# A nanobody against a Nitrososphaeria acylphosphatase

A lysine projected from one helix of this Nitrososphaeria acylphosphatase, close to a strand whose backbone was available for pairing. The starting nanobody engaged both. All structures and outcomes here were computed from models of the interface, not measured.

Target sequence: MNDLDWNKDGQIKVRVHIIVKGKVQGVYFRQNAQRVCNGYGVTGWVRNMEDGSVETILEGDKNSVEDAISWFKVGPPSAHVEKIELRYDRYSGEFQDFKINY

Starting nanobody: DVQLVESGGGLVQPGGSLRLSCAYSGSTGLITSVDWYRQAPGKERELVAGIKFNYGGGADSTNYADSVKGRFTISRDSAKNTVYLQMNSLKPEDTAVYYCNAMELKGGLHTAYWGQGTQVTVSS

The two are predicted to dock like this:
């Protein structure tokens, strides 16, 4: 009966790994991502990759994470996001805030 | 890679209607959702409407920005690989470039692709 009652347990928690491609470094992407994720209550981290992309892990309730994903598709005003790739994983609960990793 | 082509934009008077089309092709995986965004001059790109495809025989799931609820309707025709945005009761503030964004699922990876956009101008 758990499958039939799944939606009664409240929030669905998700984890997503995202690679953001385009003109996404040197445009305050990470700083804005932190502000946005903090506003949604999404935890995790964001970092610049050596190939010019931005990598992030997001955890939180499904709706908040999906709102953050919608922001990552666009990025801050100075960015030009060409493509994002993402993979859903099992929620871990390991993060207490949203950090910029260097 | 998935290619997206928007069409159906144009100049229309306030109160008029337009139907936008987003034709998708080139997918080797499963298209799981299509969203419409818009970007007005000097503003950030914003989500307008979305449709999540239901492959299990039930209805698709749709969502709308508050500013367009009751006026815009998103739908799809899977035989034509096309998602539509029916826009009724258009207002000058609906003037923007409209972009579609499709999510492809392939081998456990979700990839989002943008179209090039179509201009909608609502002006008397």
């Amino acid at each position: 009966m758990n499958d039939l009652d799944w939606n009664k347990d409240g929030q669905i928690k998700v984890r997503v790994h995202i690679i953001v491609k385009g003109k996404v470094q040197g445009v305050y992407f990470r700083q804005n991502a932190q502000r946005v994720c903090n506003g949604y209550g999404v935890t995790g981290w964001v970092r610049n990759m050596e190939d010019g992309s931005v990598e992030t892990i997001l955890e939180g309730d499904k709706n908040s994470v999906e709102d953050a994903i919608s922001w990552f598709k666009v990025g801050p005003p100075s960015a030009h996001v060409e493509k994002i790739e993402l993979r859903y994983d099992r929620y871990s609960g390991e993060f207490q805030d949203f950090k910029i990793n260097y | 890679d998935v290619q997206l082509v928007e069409s159906g934009g144009g100049l229309v008077q306030p109160g008029g209607s337009l139907r936008l089309s987003c034709a998708y092709s080139g997918s080797t995986g499963l298209i799981t959702s299509v969203d419409w965004y818009r970007q007005a001059p000097g503003k950030e790109r914003e989500l307008v409407a979305g449709i999540k495809f239901n492959y299990g025989g039930g209805a698709d799931s749709t969502n709308y920005a508050d500013s367009v609820k009751g006026r815009f309707t998103i739908s799809r025709d899977s035989a034509k690989n096309t998602v539509y945005l029916q826009m009724n009761s258009l207002k000058p503030e609906d003037t923007a470039v409209y972009y579609c964004n499709a999510m492809e699922l392939k081998g456990g990876l979700h990839t989002a692709y943008w179209g090039q956009g179509t201009q909608v101008t609502v002006s008397s």

Numbering is sequential along each chain, without an antibody scheme. The lysine, target K73, met binder D35, N101 and W114, while the binder's CDR3 ran along target K83 to Y88. Each round altered the best design so far, called the parent sequence. Replaced residues are always the binder's.

## Round 1: N101->S, L109->V

In CDR3, N101 hydrogen-bonded to target K73, and L109 rested on target E85 and R87. Predicted affinity fell below that of the parent sequence, which was kept. No reliable pose emerged. Both shorter side chains may have lacked reach.

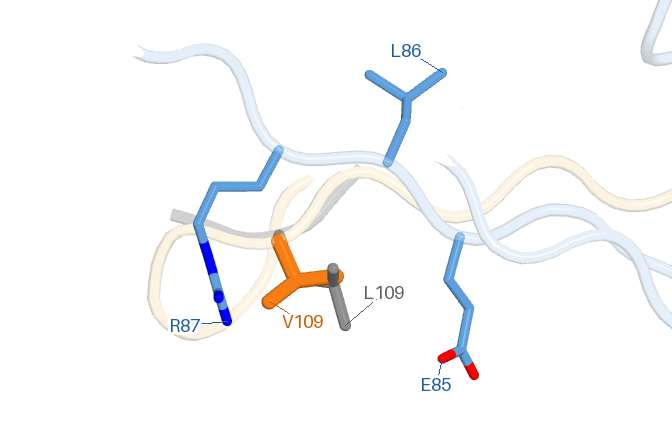
L109->V beside target E85, L86 and R87, with the old side chain gray, the new one orange and target residues blue. Throughout, dashed lines are the polar contacts of just the one model drawn; the description keeps to bonds found in a majority of the models.

## Round 2: D35->T, Y113->I

D35 in CDR1 formed a salt bridge with target K73, while Y113 in CDR3 had no steady contact. The pair was predicted to make a poorer binder and was dropped. Its placement was uncertain. Threonine could not supply the salt bridge, although the isoleucine may also have mattered.

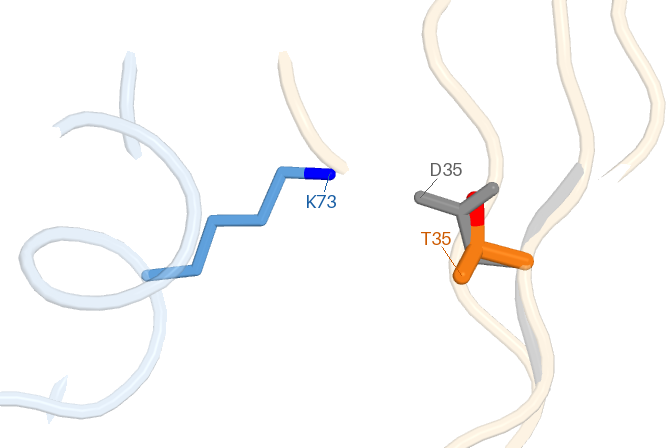
D35->T near target K73, laid onto the earlier pose.

## Round 3: L109->Y, T111->R

These CDR3 residues lay along the target strand, L109 on E85 and R87, and T111 on K83 and E85. The replacements were a predicted loss for binding and were discarded. With no dependable pose, crowding by tyrosine or repulsion between arginine and target K83 remained conjectures.

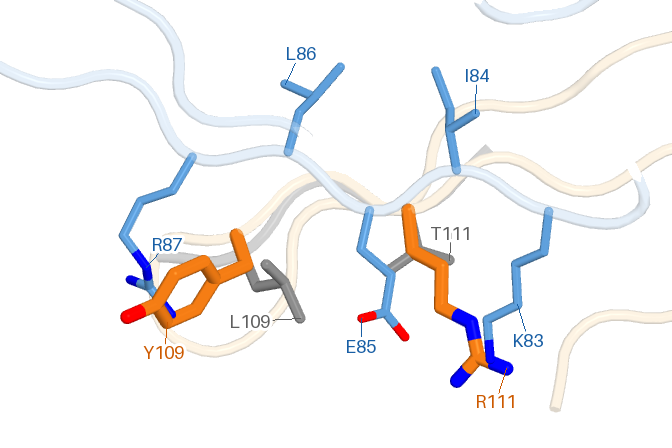
L109->Y and T111->R along target K83 to R87, laid onto the earlier pose.

## Round 4: N101->R, L109->Y, A112->V, Y113->N

N101 touched target K73, L109 touched target E85 and R87, and A112 packed and paired backbones with target I84. Y113 had no regular partner. Introduced together, these replacements were a modelled setback and were not kept. The complex was poorly defined. Arginine near target K73 was one of several suspects.

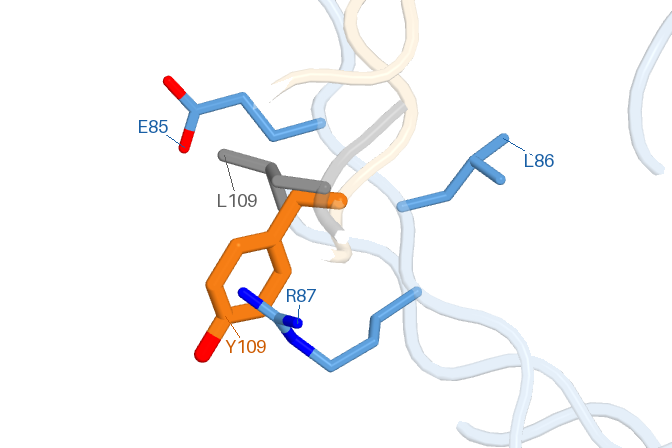
L109->Y beside target E85, L86 and R87, laid onto the earlier pose.

## Round 5: A112->L

A112 offered target I84 a backbone hydrogen bond and just a methyl group for packing. The variant was predicted to bind far more tightly and became the parent sequence.

Leucine kept the I84 contacts and also reached target K73, probably burying nonpolar surface between strand and helix, since lysine's long stem suits hydrophobic packing. Binder D1 gained a salt bridge to target K83, and Y113 settled against that lysine too. The gain came despite binder N101 leaving K73 and binder K52 losing its salt bridge to target E66.

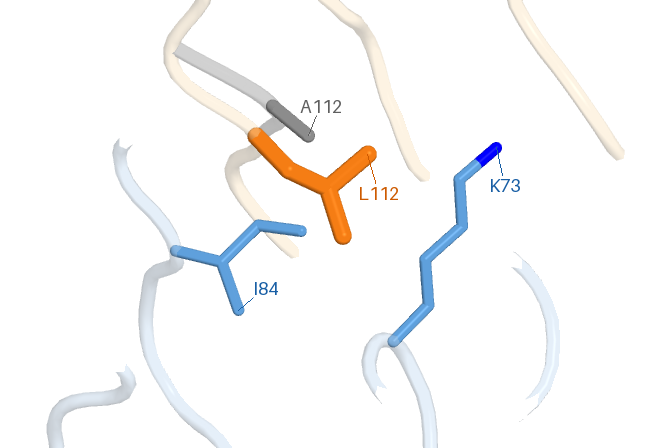
A112->L with target K73 and I84.

## Round 6: L105->F, G107->A

In CDR3, L105 had no steady contact, and G107 made a backbone hydrogen bond to target R87. Following these replacements, the complex showed improved predicted binding, and both were carried forward. A107 kept the bond, and F105 found no consistent partner at this stage. Alanine may have stiffened the loop, but the contacts gave no explanation.

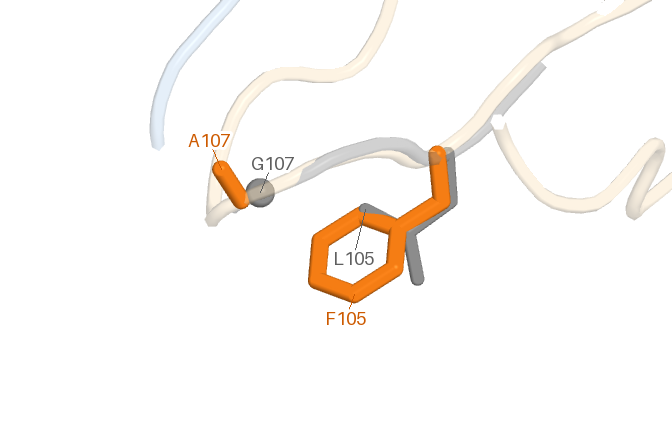
G107->A and L105->F, with no target residue close enough to draw.

## Round 7: T32->I

T32 sat in CDR1 without a lasting target contact. Computed affinity diminished, so the parent sequence stood. Isoleucine also lacked a partner, and binder W114 lost its packing on target E82, suggesting an indirect effect.

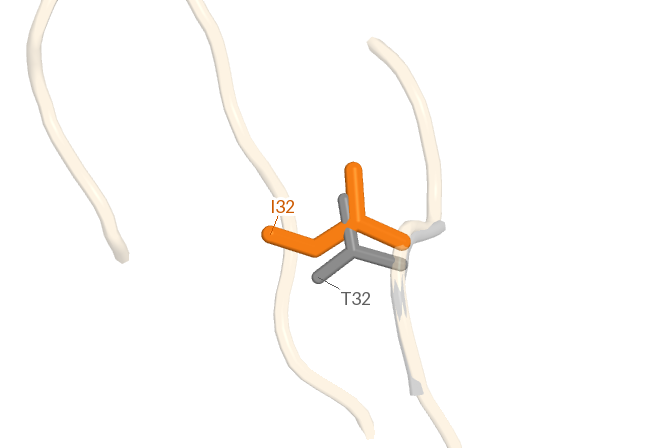
T32->I, with no target residue close enough to draw.

## Round 8: T32->I, G56->S, K106->R, H110->L

T32 in CDR1, G56 in CDR2 and K106 in CDR3 had no steady contacts. H110 paired backbones with target L86 and packed against target L86 and Y88. This set was predicted to make a better binder and became the parent sequence.

L110 preserved histidine's contacts and plausibly suited those hydrophobic neighbours better. The other new residues stayed clear of the target, and binder D35 lost its salt bridge to K73. No replacement could be credited individually, and T32->I alone had fared worse.

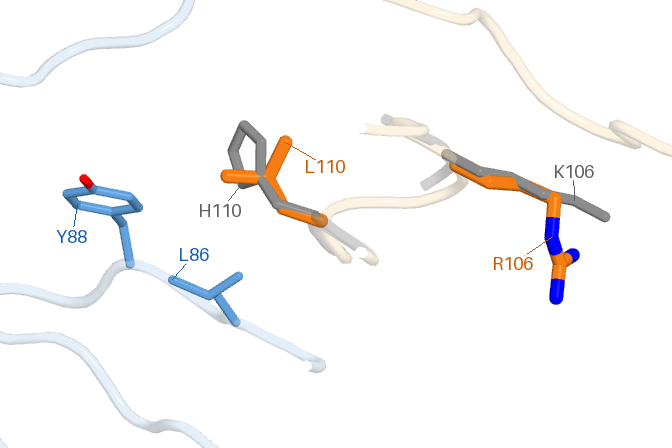
H110->L and K106->R, with target L86 and Y88.

## Round 9: L109->I, Y113->K

L109 lay across target E85 and R87, and Y113 against target K83. The pair was a large predicted loss for binding and was dropped. I109 only grazed target E85 and L86, perhaps because isoleucine branches closer to the backbone. K113 still touched K83, but brought like charges together.

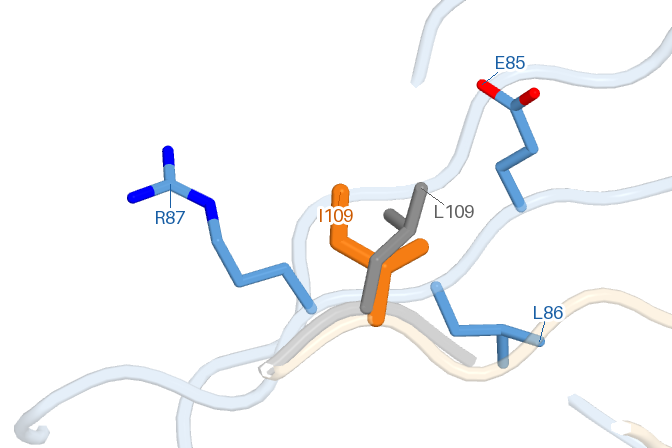
L109->I beside target E85, L86 and R87.

## Round 10: L110->I

L110 packed on target L86 and Y88 and hydrogen-bonded to the L86 backbone. Introducing its isomer was a major modelled setback, and leucine stayed. I110 kept those contacts, yet binder M103 lost target L86 and binder W114 lost target V81. The earlier branch may have disturbed the surrounding fit.

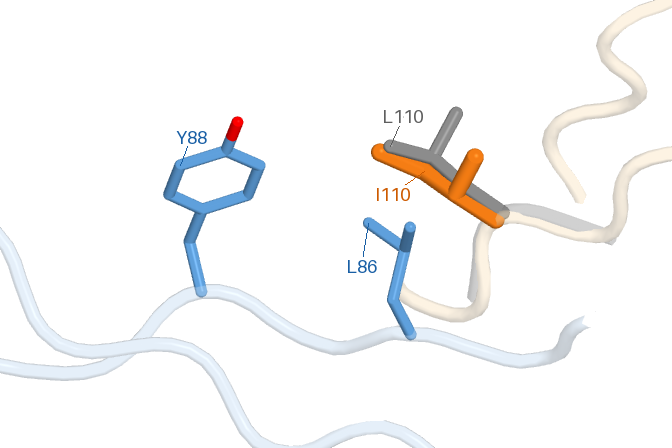
L110->I against target L86 and Y88.

## Round 11: L112->K, Y113->G

L112 contacted target K73 and I84, and Y113 contacted target K83. The variant was expected to bind far more loosely and was set aside. It had no trustworthy pose. Lysine would have put positive charge beside K73, while glycine removed packing and probably loosened the backbone.

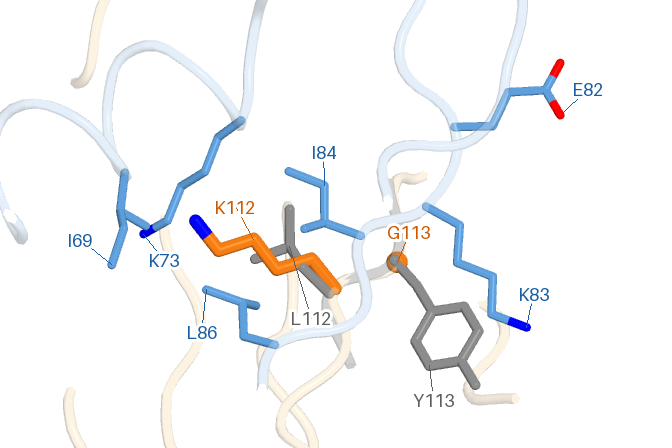
L112->K and Y113->G near target K73, K83 and I84, laid onto the earlier pose.

## Round 12: L110->I, T111->N

L110 rested on target L86 and Y88, and T111 on target K83. Following these replacements, predicted binding was severely impaired, and neither was kept. The binder could not be placed reliably. L110->I had already been costly alone, leaving asparagine's share unknown.

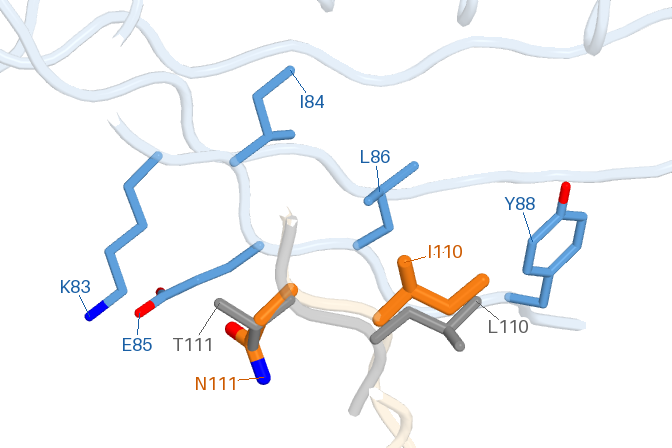
L110->I and T111->N along target K83 to Y88, laid onto the earlier pose.

## Round 13: A107->P, G108->H, L109->H, L112->M

A107 and G108 brushed target R87, with G108 also near target L86. L109 packed on target E85 and R87, and L112 on target K73 and I84. Computed affinity dropped sharply, so the parent sequence remained. No clear pose formed. Proline and the loss of glycine may have distorted the loop just as two packing leucines disappeared.

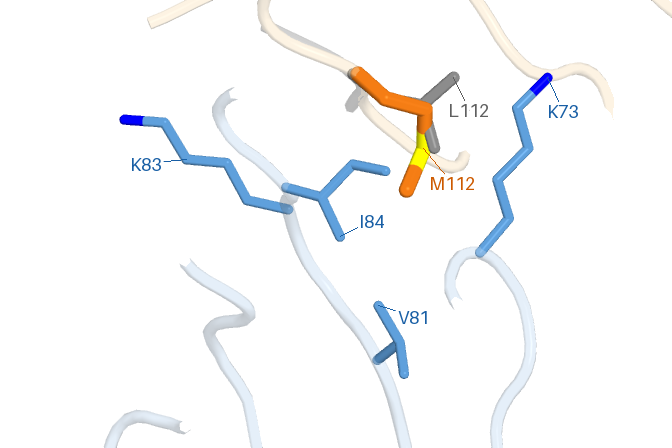
L112->M among target K73, V81, K83 and I84.

## Round 14: M103->D, A107->E, L109->W, L110->K

M103 and L110 packed on target L86, with L110 also on Y88. A107 skimmed target R87, and L109 covered target E85 and R87. This set was predicted to make a much poorer binder and was discarded. Its pose was unresolved, but charges at 103 and 110 probably suited the hydrophobic L86 patch badly.

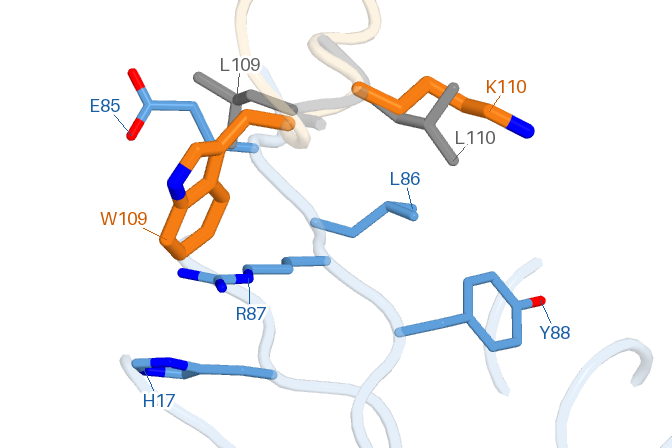
L110->K and L109->W near target H17 and E85 to Y88.

## Round 15: L30->R, G58->E

Neither L30 in CDR1 nor G58 in CDR2 consistently touched the target. The pair was a predicted gain for binding and was carried forward. R30 formed a salt bridge with D5 in the target's N-terminal loop, while E58 had no steady partner. That charge pairing was the likelier cause, though it was not tested alone.

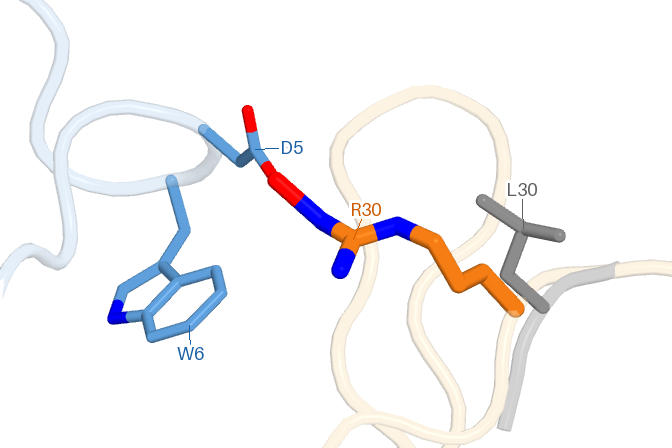
L30->R near target D5 and W6.

## Round 16: F105->R, L109->Y, T111->S, Y113->L

F105 by now packed on target D5 and W6. L109 lay on target E85 and R87, and T111 and Y113 on target K83. Together, the replacements were a large modelled setback and were dropped. No convincing pose emerged. Several packing surfaces changed at once, so no single cause could be assigned.

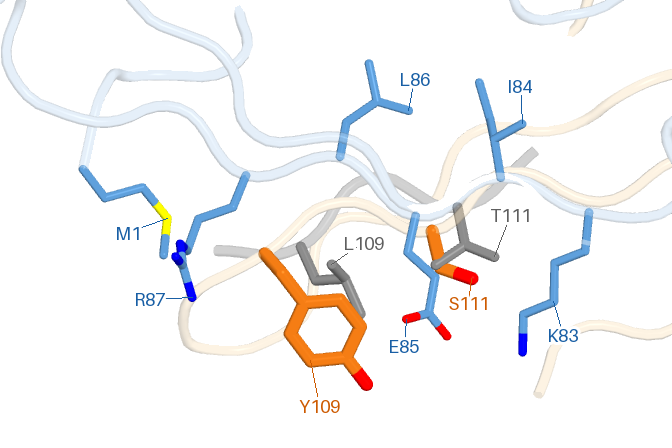
L109->Y and T111->S near target M1 and K83 to R87.

## Round 17: L109->F

L109 spanned target E85 and R87. Predicted binding was far looser with phenylalanine, so leucine was retained. F109 touched R87 but lost E85. A rigid, flat ring apparently fitted across these side chains less well than leucine's forked tip.

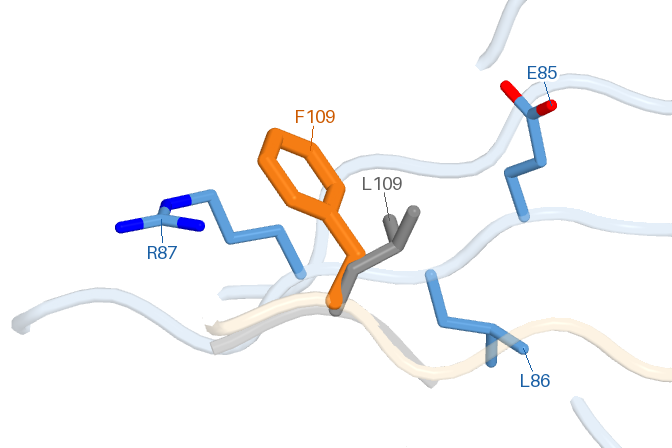
L109->F beside target E85, L86 and R87.

## Round 18: K52->R, L110->V

K52 in CDR2 touched target M1, while L110 packed on target W6, L86 and Y88 and paired backbones with L86. Following these replacements, predicted binding was greatly impaired, and both were dropped. The pose was uncertain. Valine is shorter than leucine and branches early like isoleucine, making it a plausible cause, though arginine could have contributed.

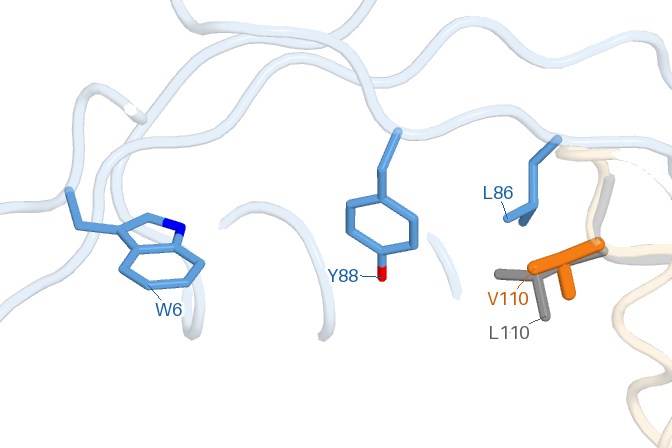
L110->V against target W6, L86 and Y88.

## The resulting design

The best design came from round 15. It carried L30->R, T32->I, G56->S, G58->E, L105->F, K106->R, G107->A, H110->L and A112->L. Its interface was confidently modelled, and its predicted binding far exceeded that of the start.

Final sequence: DVQLVESGGGLVQPGGSLRLSCAYSGSTGRIISVDWYRQAPGKERELVAGIKFNYSGEADSTNYADSVKGRFTISRDSAKNTVYLQMNSLKPEDTAVYYCNAMEFRAGLLTLYWGQGTQVTVSS

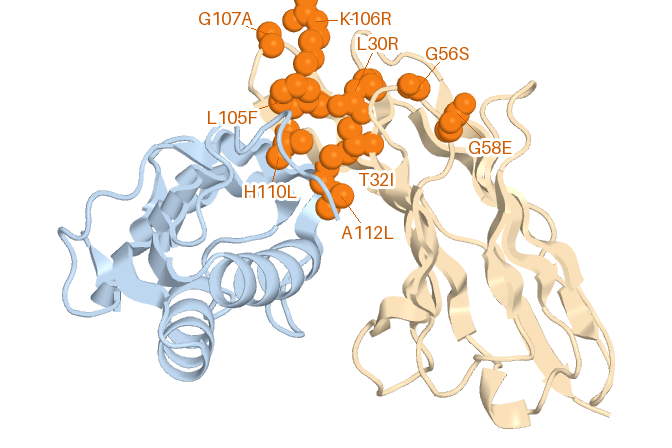
The whole final complex, with the target pale blue, the binder pale orange and side chains differing from the start as orange spheres.

## What the predictions favored

The predictions favored a CDR3 paired with the target strand through backbone hydrogen bonds from binder 110 to L86 and binder 112 to I84. Leucine was preferred at binder 109 across target E85 and R87, at 110 against W6, L86 and Y88, and at 112 between K73 and I84, where it gave the clearest single gain.

Around this core, binder M103 packed on target L86, T111 and Y113 on K83, Y37 on V74, and W114 on K73, V81 and E82. Binder I32 and F105 covered target W6. Salt bridges lay at the margins, from binder R30 to target D5 and binder D1 to target K83, whereas the original one to K73 proved dispensable in the later designs.

The predictions argued most directly against phenylalanine at 109 and isoleucine at 110. On weaker evidence from combined replacements, they also disfavored any other substitute tried at 109, valine at 110, and charged side chains at 103, 110 or 112. Even beside charged target residues, the models favored closely fitted nonpolar side chains in the core.